The starting design is a 63-residue minibinder modelled against a SAM-dependent carboxyl methyltransferase from flowering plants. Its first helix lies across the target's β-sheet, its second strand pairs with an edge of that sheet, and its first strand and neighbouring loops meet a target helix. Nothing here is measured: every structure and every effect on binding is a prediction.

Target sequence: MAKTSPPDVFEAYLKQFQRDFSAFLSSRSEEIIPAGRMVLTSLGRSIADPTSKDCRCLWELLAKSLLDMVAEGLVEAADIDSFNMPFYTPYKDEVKAMIQKEGSFNLDKLEFFEVNWDASDDDDDKHFVFDKYRSGKNVASSVRAATEPMLARHFGDTIIDKLFVRYADHVAAHLSLEKTKLFNMVISLTRK

Starting binder, and the current lead at the outset: SLADVDFDAITADEAFEILKQARKRGLPAELVEAARRSPSFVYYPDLPPPVPVFVEGWRHRPR

This is the structural model for those sequences.
């Protein structure tokens, strides 16, 4: 990531999110009939403070995995440099504000919730045993499902299997040291 | 299970609960696979990471 002050970096990401989400809503409004419905999920952050580390670690480990493959000669450094990986995790009020401002949809409901990186972790099960390799594999499978089309389009599909093997190892190492949480929201919209 | 859900036969309210539970229980791989086969779900790369979107009431159904 470029070295800029945290407030400048956040403002750039927020503005990019606002443009992207507004364009997304506008495009979907042309595809959906009045009274039609749209339901989507999004990563988010738990607090209004944009310096929150919610969800960033997940993507930083993916970037680290790609850099490992550069060192192995399997991925070109220039391809990482040209790949847009900065994932913005909006706050719920930022999402609500953009829906209202864009104006094509009514917000029916938005639910915001915390999840473990590895959904098979059961914080309430007293018999649960943490296994970093199982968690690494589970998280990698989830992230692969969400990102593979984008990664394959940019890097080609031949490197994807090895990428996520490395990613699973990095996730396993991370979770053995720190139980970082994700935050999600599910959003229901009705086309005006 | 999510593998048994017919996403072309559910309502948006049902899709909301299914997507919420899938995110909470960590079955996004299975959800993505089921959604990829359903015209009611489309992946939009406009927002990183790409998001699966359930739609009820397409003006012109994709594909």
């Amino acid at each position: 990531m470029a070295k800029t002050s945290p407030p400048d970096v956040f403002e750039a990401y927020l503005k990019q999110f606002q443009r992207d989400f507004s364009a997304f809503l506008s495009s979907r409004s042309e595809e959906i009939i009045p009274a039609g419905r749209m339901v989507l999920t999004s990563l988010g952050r738990s607090i209004a403070d944009p310096t929150s580390k919610d969800c960033r670690c997940l993507w930083e480990l993916l970037a680290k995995s790609l850099l490992d493959m550069v060192a192995e000669g399997l991925v070109e450094a220039a391809d990482i440099d040209s790949f847009n990986m900065p994932f913005y995790t909006p706050y719920k009020d930022e999402v609500k504000a953009m829906i209202q401002k864009e104006g094509s949809f009514n917000l029916d409901k938005l639910e915001f919730f915390e999840v473990n990186w590895d959904a098979s972790d059961d914080d309430d099960d007293k018999h649960f045993v943490f296994d970093k390799y199982r968690s690494g594999k589970n998280v990698a499978s989830s992230v692969r499902a969400a990102t593979e089309p984008m990664l394959a389009r940019h890097f080609g599909d031949t490197i994807i299997d090895k990428l996520f093997v490395r990613y699973a190892d990095h996730v396993a190492a991370h979770l053995s040291l720190e139980k970082t949480k994700l935050f999600n929201m599910v959003i229901s919209l009705t086309r005006k | 299970s999510l593998a048994d859900v017919d996403f072309d036969a559910i309502t948006a309210d049902e899709a909301f609960e299914i997507l919420k539970q899938a995110r909470k229980r960590g079955l996004p791989a299975e959800l993505v696979e089921a959604a990829r086969r359903s015209p009611s779900f489309v992946y939009y790369p406009d927002l990183p990471p790409p998001v699966p979107v359930f739609v009820e009431g397409w003006r012109h159904r994709p594909r």

The first mutant is Asp46Ser, at a binder loop residue with no steady target contact. Its predicted effect on binding is essentially nil. Serine finds no partner either, so the lost charge probably matters little here.

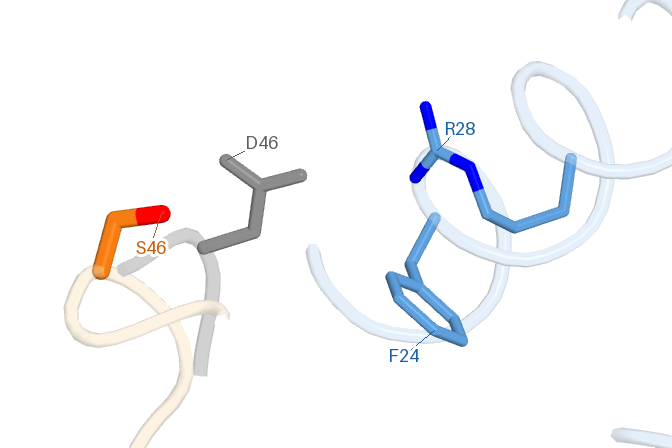
Asp46Ser near target Phe24 and Arg28, with the old side chain gray, the new one orange and target residues blue. Only one of the repeated predictions is pictured each time, with dashes for its possible hydrogen bonds; the text counts only contacts that most of the models share.

Tyr44Phe removes the hydroxyl from a first-strand residue that rests on target Phe24 and Arg28 and hydrogen-bonds to Arg28 and Glu31. For this binder, the mutation is predicted to be neutral. Phenylalanine keeps the packing without the hydrogen bonds, suggesting that they are dispensable.

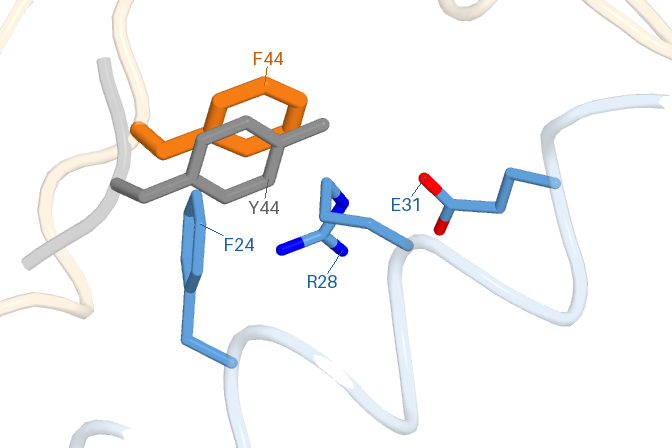
Tyr44Phe beside target Phe24, Arg28 and Glu31.

Tyr44Glu, Leu47Tyr and Glu56Val come together. Besides that tyrosine, they replace a leucine touching target Phe21 and Phe24 and a glutamate whose backbone pairs with target Arg37. Grafting them onto the current lead loosens its modelled grip. Glu44 and Tyr47 make no steady contact, and the second strand slips: binder residue 56 now pairs with target Val39, and 54 with Thr41. Lost packing around target Phe24 may contribute, but no single mutation can be blamed.

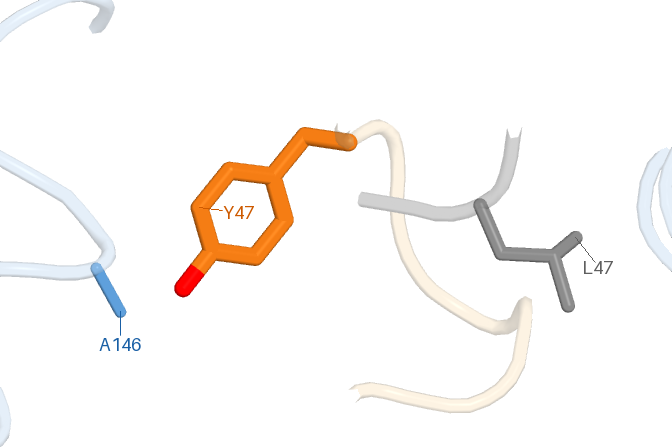
Leu47Tyr near target Ala146, with the old binder laid onto the new pose.

Pro48Arg changes a loop residue that has no lasting partner. This mutant should bind about as well as the current lead. The arginine reaches target Phe87, apparently to little benefit.

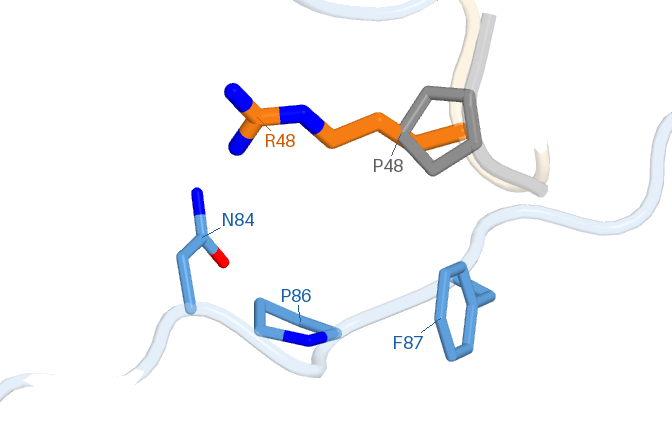
Pro48Arg beside target Asn84, Pro86 and Phe87.

The next mutant combines Arg25Gln, Pro48Ile and Arg59Gln. Binder Arg25 grazes target Ala119 and Pro48 is free, while Arg59 hydrogen-bonds to the backbone of target Glu30 and Glu31, near the like-charged Arg191. The predicted interaction is preserved. Gln25 still grazes Ala119, Ile48 meets target Met150, and Gln59 keeps the bond to Glu31 but not Glu30. Small gains and losses may cancel.

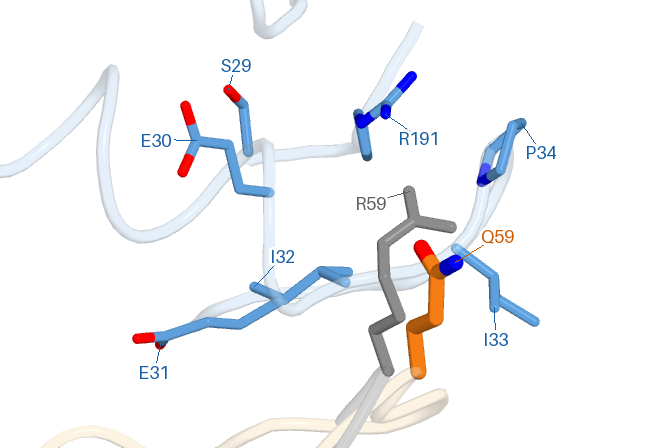
Arg59Gln beside target residues Ser29 to Pro34 and Arg191.

Lys24Met replaces a first-helix residue lying against target Phe113, and comes with Tyr44Glu, at the tyrosine on target Phe24 and Arg28. With both included, the binder is expected to track the current lead closely. Met24 touches Phe113 and adds target Asn184, while Glu44 again has no steady contact. Unless methionine compensates, the ring at 44 is not essential.

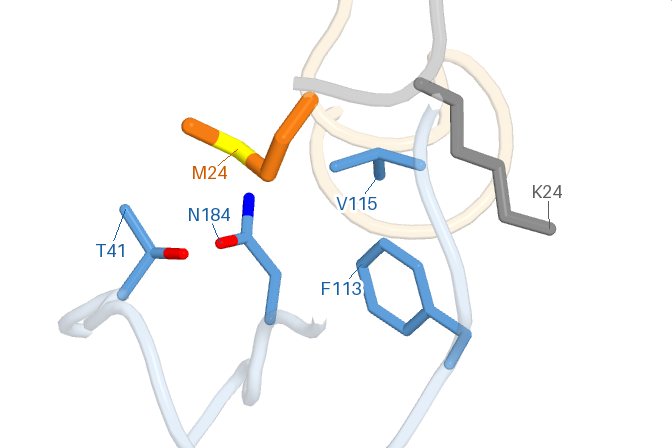
Lys24Met beside target Thr41, Phe113, Val115 and Asn184.

Leu19Arg, Lys24Asp and Phe54Leu alter the binder's cover over the target sheet, where Leu19 and Phe54 both touch target Val39 and Lys24 touches Phe113. Together they sharply reduce predicted binding. The mutant cannot be placed reliably, so its contacts are unknown. Putting charge against a hydrophobic patch while shrinking the neighbouring side chain is a plausible cause.

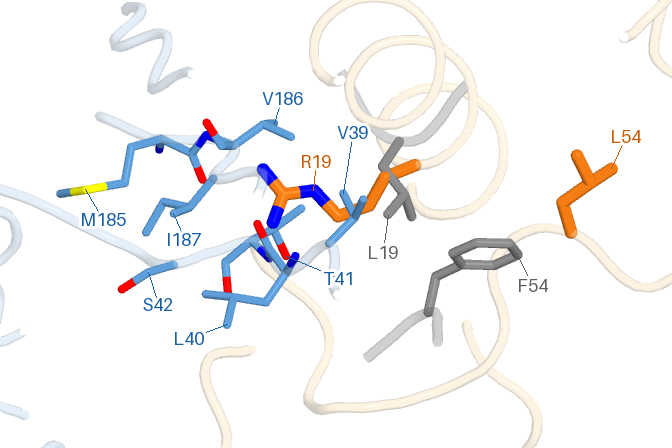
Phe54Leu and Leu19Arg laid onto the earlier pose, near target Val39, Thr41 and Val186.

Val55Asp changes a second-strand residue that sits against target Ile32. It is predicted to hinder binding severely. The binder adopts a different pose, with Asp55 making no steady contact. Aspartate is costly to bury and poorly suited to β-strands, and either could upset the pairing.

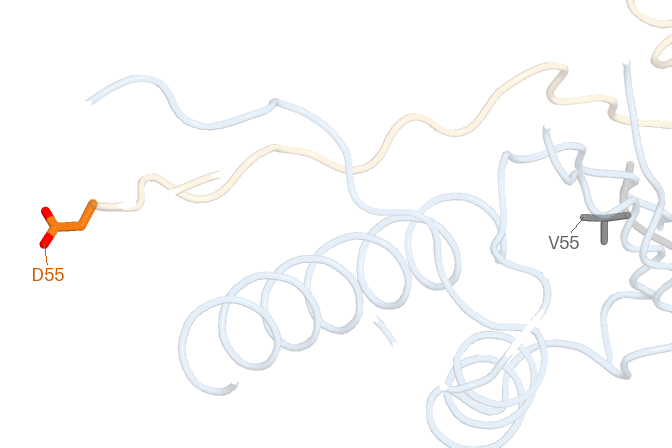
Val55Asp with the old binder laid onto the new pose, where no target residue is close enough to draw.

Asp13Arg reverses the charge of a first-helix residue that forms a salt bridge with target Arg37. The modelled grip loosens greatly. No dependable pose emerges, and the likely reason is repulsion from target Arg37, perhaps also Lys109.

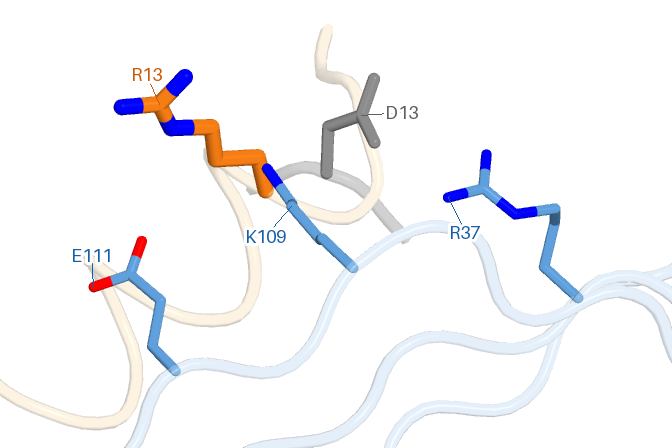
Asp13Arg laid onto the earlier pose, near target Arg37, Lys109 and Glu111.

Another mutant carries Phe16Val, Lys20Arg and Glu56Asp. Binder Phe16 nestles among target Val39, Lys109, Glu111 and Val186 to Ser188; Lys20 touches Phe113 and Val186 and forms a salt bridge with Glu111; Glu56 pairs with Arg37. This mutant should bind less tightly than the current lead. Val16 reaches only Val39 and Val186, Arg20 loses the salt bridge, and Asp56 keeps its contacts. That points toward the helix mutations without separating them.

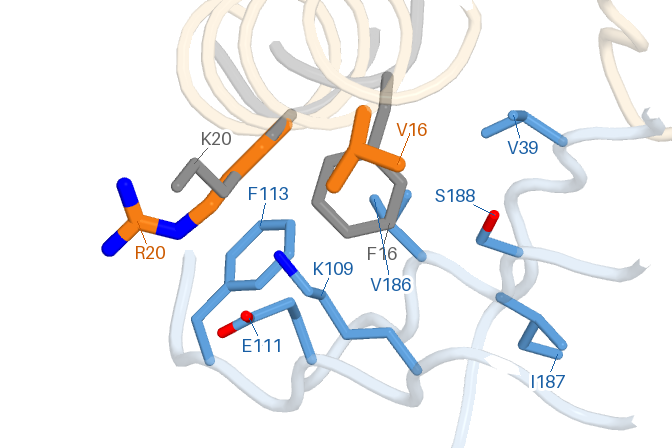
Phe16Val and Lys20Arg over target Val39, Lys109, Glu111, Phe113 and Val186.

Arg23Tyr, Arg25Phe and Gly57His replace an arginine lying on target Thr41, Phe113 and Asn184, another skimming Ala119, and a glycine whose backbone bonds to Ile33. The computed interaction is weakened. The pose shifts: Tyr23 keeps only Phe113, Phe25 reaches target Leu58, Ser142 and Val143, and His57 touches Ile33 without the hydrogen bond. The new hydrophobic contacts seem not to repay what is lost.

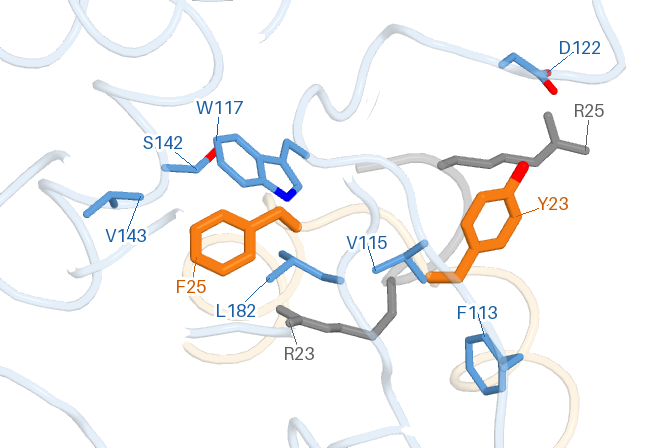
Arg23Tyr and Arg25Phe near target Phe113, Val115, Ser142 and Val143.

Arg25Gln and Glu56Asp now appear as a pair, at the residues that brush target Ala119 and pair with target Arg37. Predicted binding stays close to that of the current lead. Asp56 no longer rests against Arg37 but keeps the backbone bond, which is probably what counts. This also supports attributing the earlier Phe16Val, Lys20Arg and Glu56Asp result to its helix mutations.

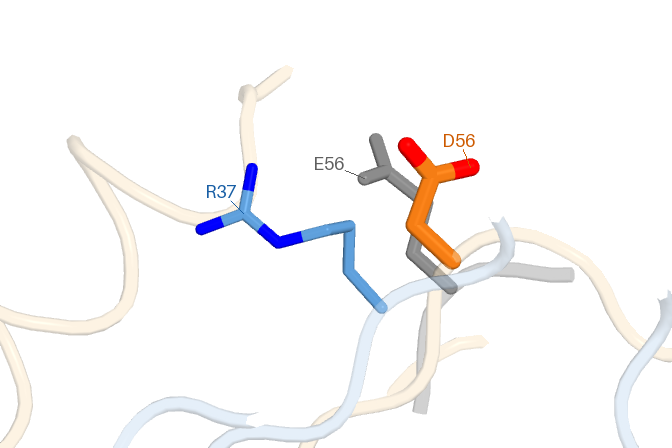
Glu56Asp beside target Arg37.

Phe54Trp, Glu56Ser and Arg59Lys alter the residues paired with target Val39, Arg37 and Glu31, respectively. Their predicted effect is to improve binding, and this mutant becomes the current lead. Those backbone bonds all survive, and Lys59 lies along target Glu30 to Ile33. Binder Ala15, Val55 and Trp58 gain contacts with target Val39, Met38 and Ile32. Closer packing along the sheet edge may explain the gain, though the credit cannot be divided. The salt bridge from binder Asp13 disappears, so Asp13Arg probably suffered more from its positive charge than from losing that bridge.

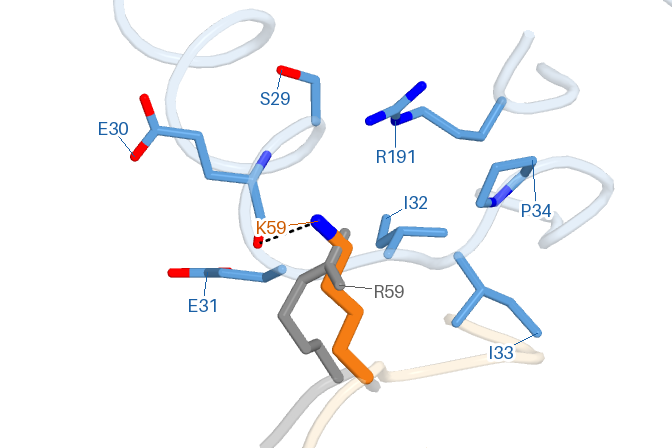
Arg59Lys beside target residues Ser29 to Pro34 and Arg191.

Pro52Phe changes a second-strand residue that only brushes target Leu40. It is predicted to help binding and is carried into the current lead. Phe52 lies against target Thr41 and forms a backbone hydrogen bond with it, while binder Arg23 also gains a bond to the Thr41 backbone. Proline lacks an amide hydrogen, so replacing it likely lets the strand pairing extend.

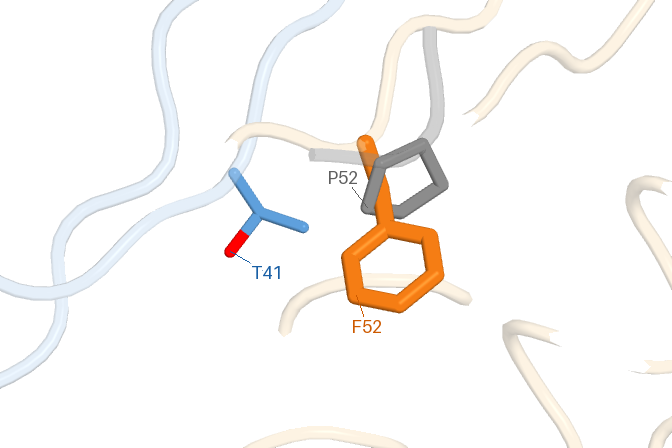
Pro52Phe beside target Thr41.

Phe16Glu and Pro48Met replace the ring seated on the target sheet and a proline that now touches target Asp20 and Pro86. Adding them loosens the predicted grip drastically. Glu16 forms a salt bridge with target Lys109 but gives up the ring's packing, Met48 keeps only Pro86, and binder Arg23 loses its bonds to Thr41. Since position 48 tolerated earlier mutations, the missing ring is the likelier cause.

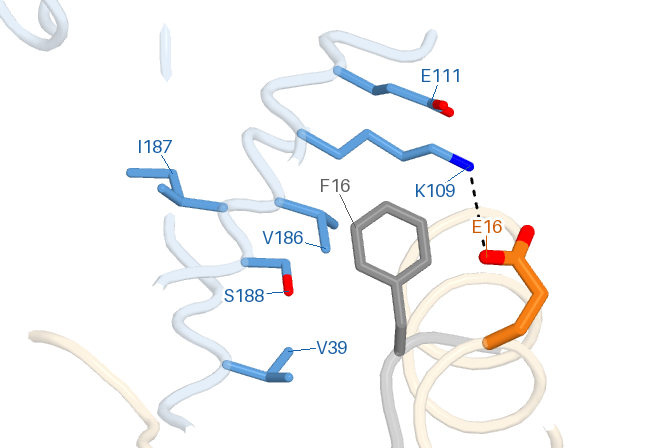
Phe16Glu among target Val39, Lys109, Glu111 and Val186 to Ser188.

Phe16Ala, Lys20Asn and Tyr43His remove that same ring, the lysine bridging to target Glu111, and a tyrosine that hydrogen-bonds to the backbone of target Ala146. This mutant should bind far less tightly than the current lead. Its placement is too uncertain to read contacts from. The result fits a need for a large hydrophobic residue at 16, though that position is never mutated alone.

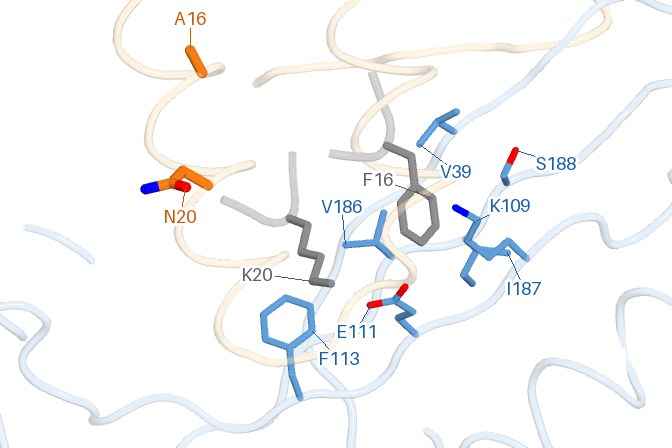
Phe16Ala and Lys20Asn laid onto the earlier pose, over target Val39, Glu111, Phe113 and Val186.

Val32Leu, Phe52Leu and Gly57Pro change a second-helix valine just reaching target Ala145, the phenylalanine paired with Thr41, and the glycine bonded to Ile33. The modelled interaction is maintained, and the current lead stays. Leu32 settles against Ala145, Pro57 touches Ile33 without the backbone bond, and Leu52 keeps both the bond and the packing with Thr41. Position 52 therefore seems to need a backbone amide more than a ring.

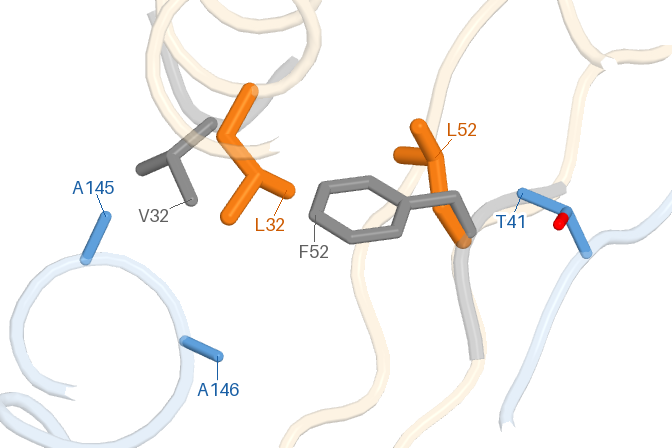
Phe52Leu and Val32Leu with target Thr41, Ala145 and Ala146.

Pro28Ile and Ser56Glu replace a second-helix proline touching target Ser142 and Ala145 and restore the original residue opposite target Arg37. With both included, the binder is expected to outbind the current lead, and it takes over. Ile28 touches Ser142 and Ala146, while Glu56 shows only the backbone bond that serine made. Isoleucine may fit the target helix better, but the contacts do not clearly explain the gain.

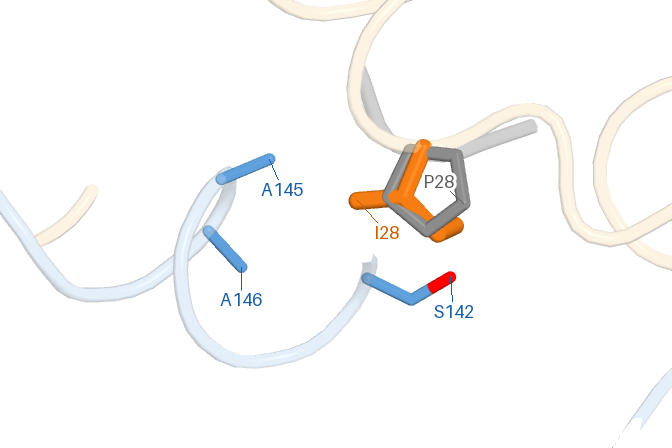
Pro28Ile beside target Ser142, Ala145 and Ala146.

This mutant is the best design overall, carrying Pro28Ile, Pro52Phe, Phe54Trp and Arg59Lys. Its interface is modelled with confidence, and it is predicted to bind far better than the start.

Final binder: SLADVDFDAITADEAFEILKQARKRGLIAELVEAARRSPSFVYYPDLPPPVFVWVEGWKHRPR

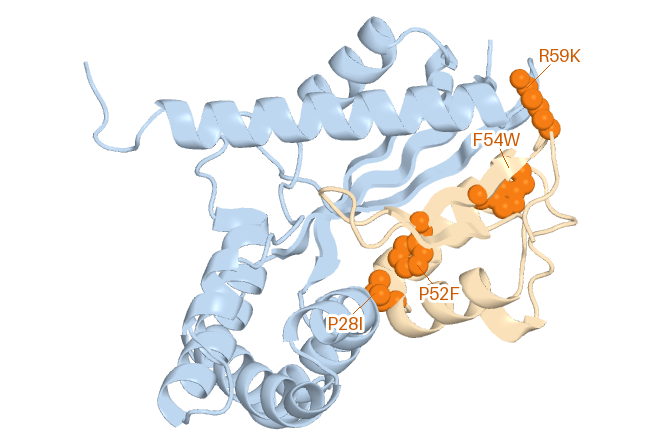
The final complex, with the target pale blue, the binder pale orange and side chains that differ from the start as orange spheres.

The predictions favor a binder that extends the target's sheet, with the backbone of positions 52, 54 and 56 bonded to target Thr41, Val39 and Arg37. Position 52 suits phenylalanine or leucine rather than proline, 54 an aromatic ring, and 55 a hydrophobic side chain against target Ile32, while 56 accepts several polar residues. On the first helix, they favor keeping Phe16 and Leu19 over target Val39, Lys20 beside target Glu111, and Arg23 at target Thr41. Isoleucine at 28 and lysine at 59 belong to improved combinations, and positions 44, 46 and 48 look permissive. The clearest things to avoid are positive charge at 13 and aspartate at 55, followed by small or charged replacements for the hydrophobic residues covering the target sheet.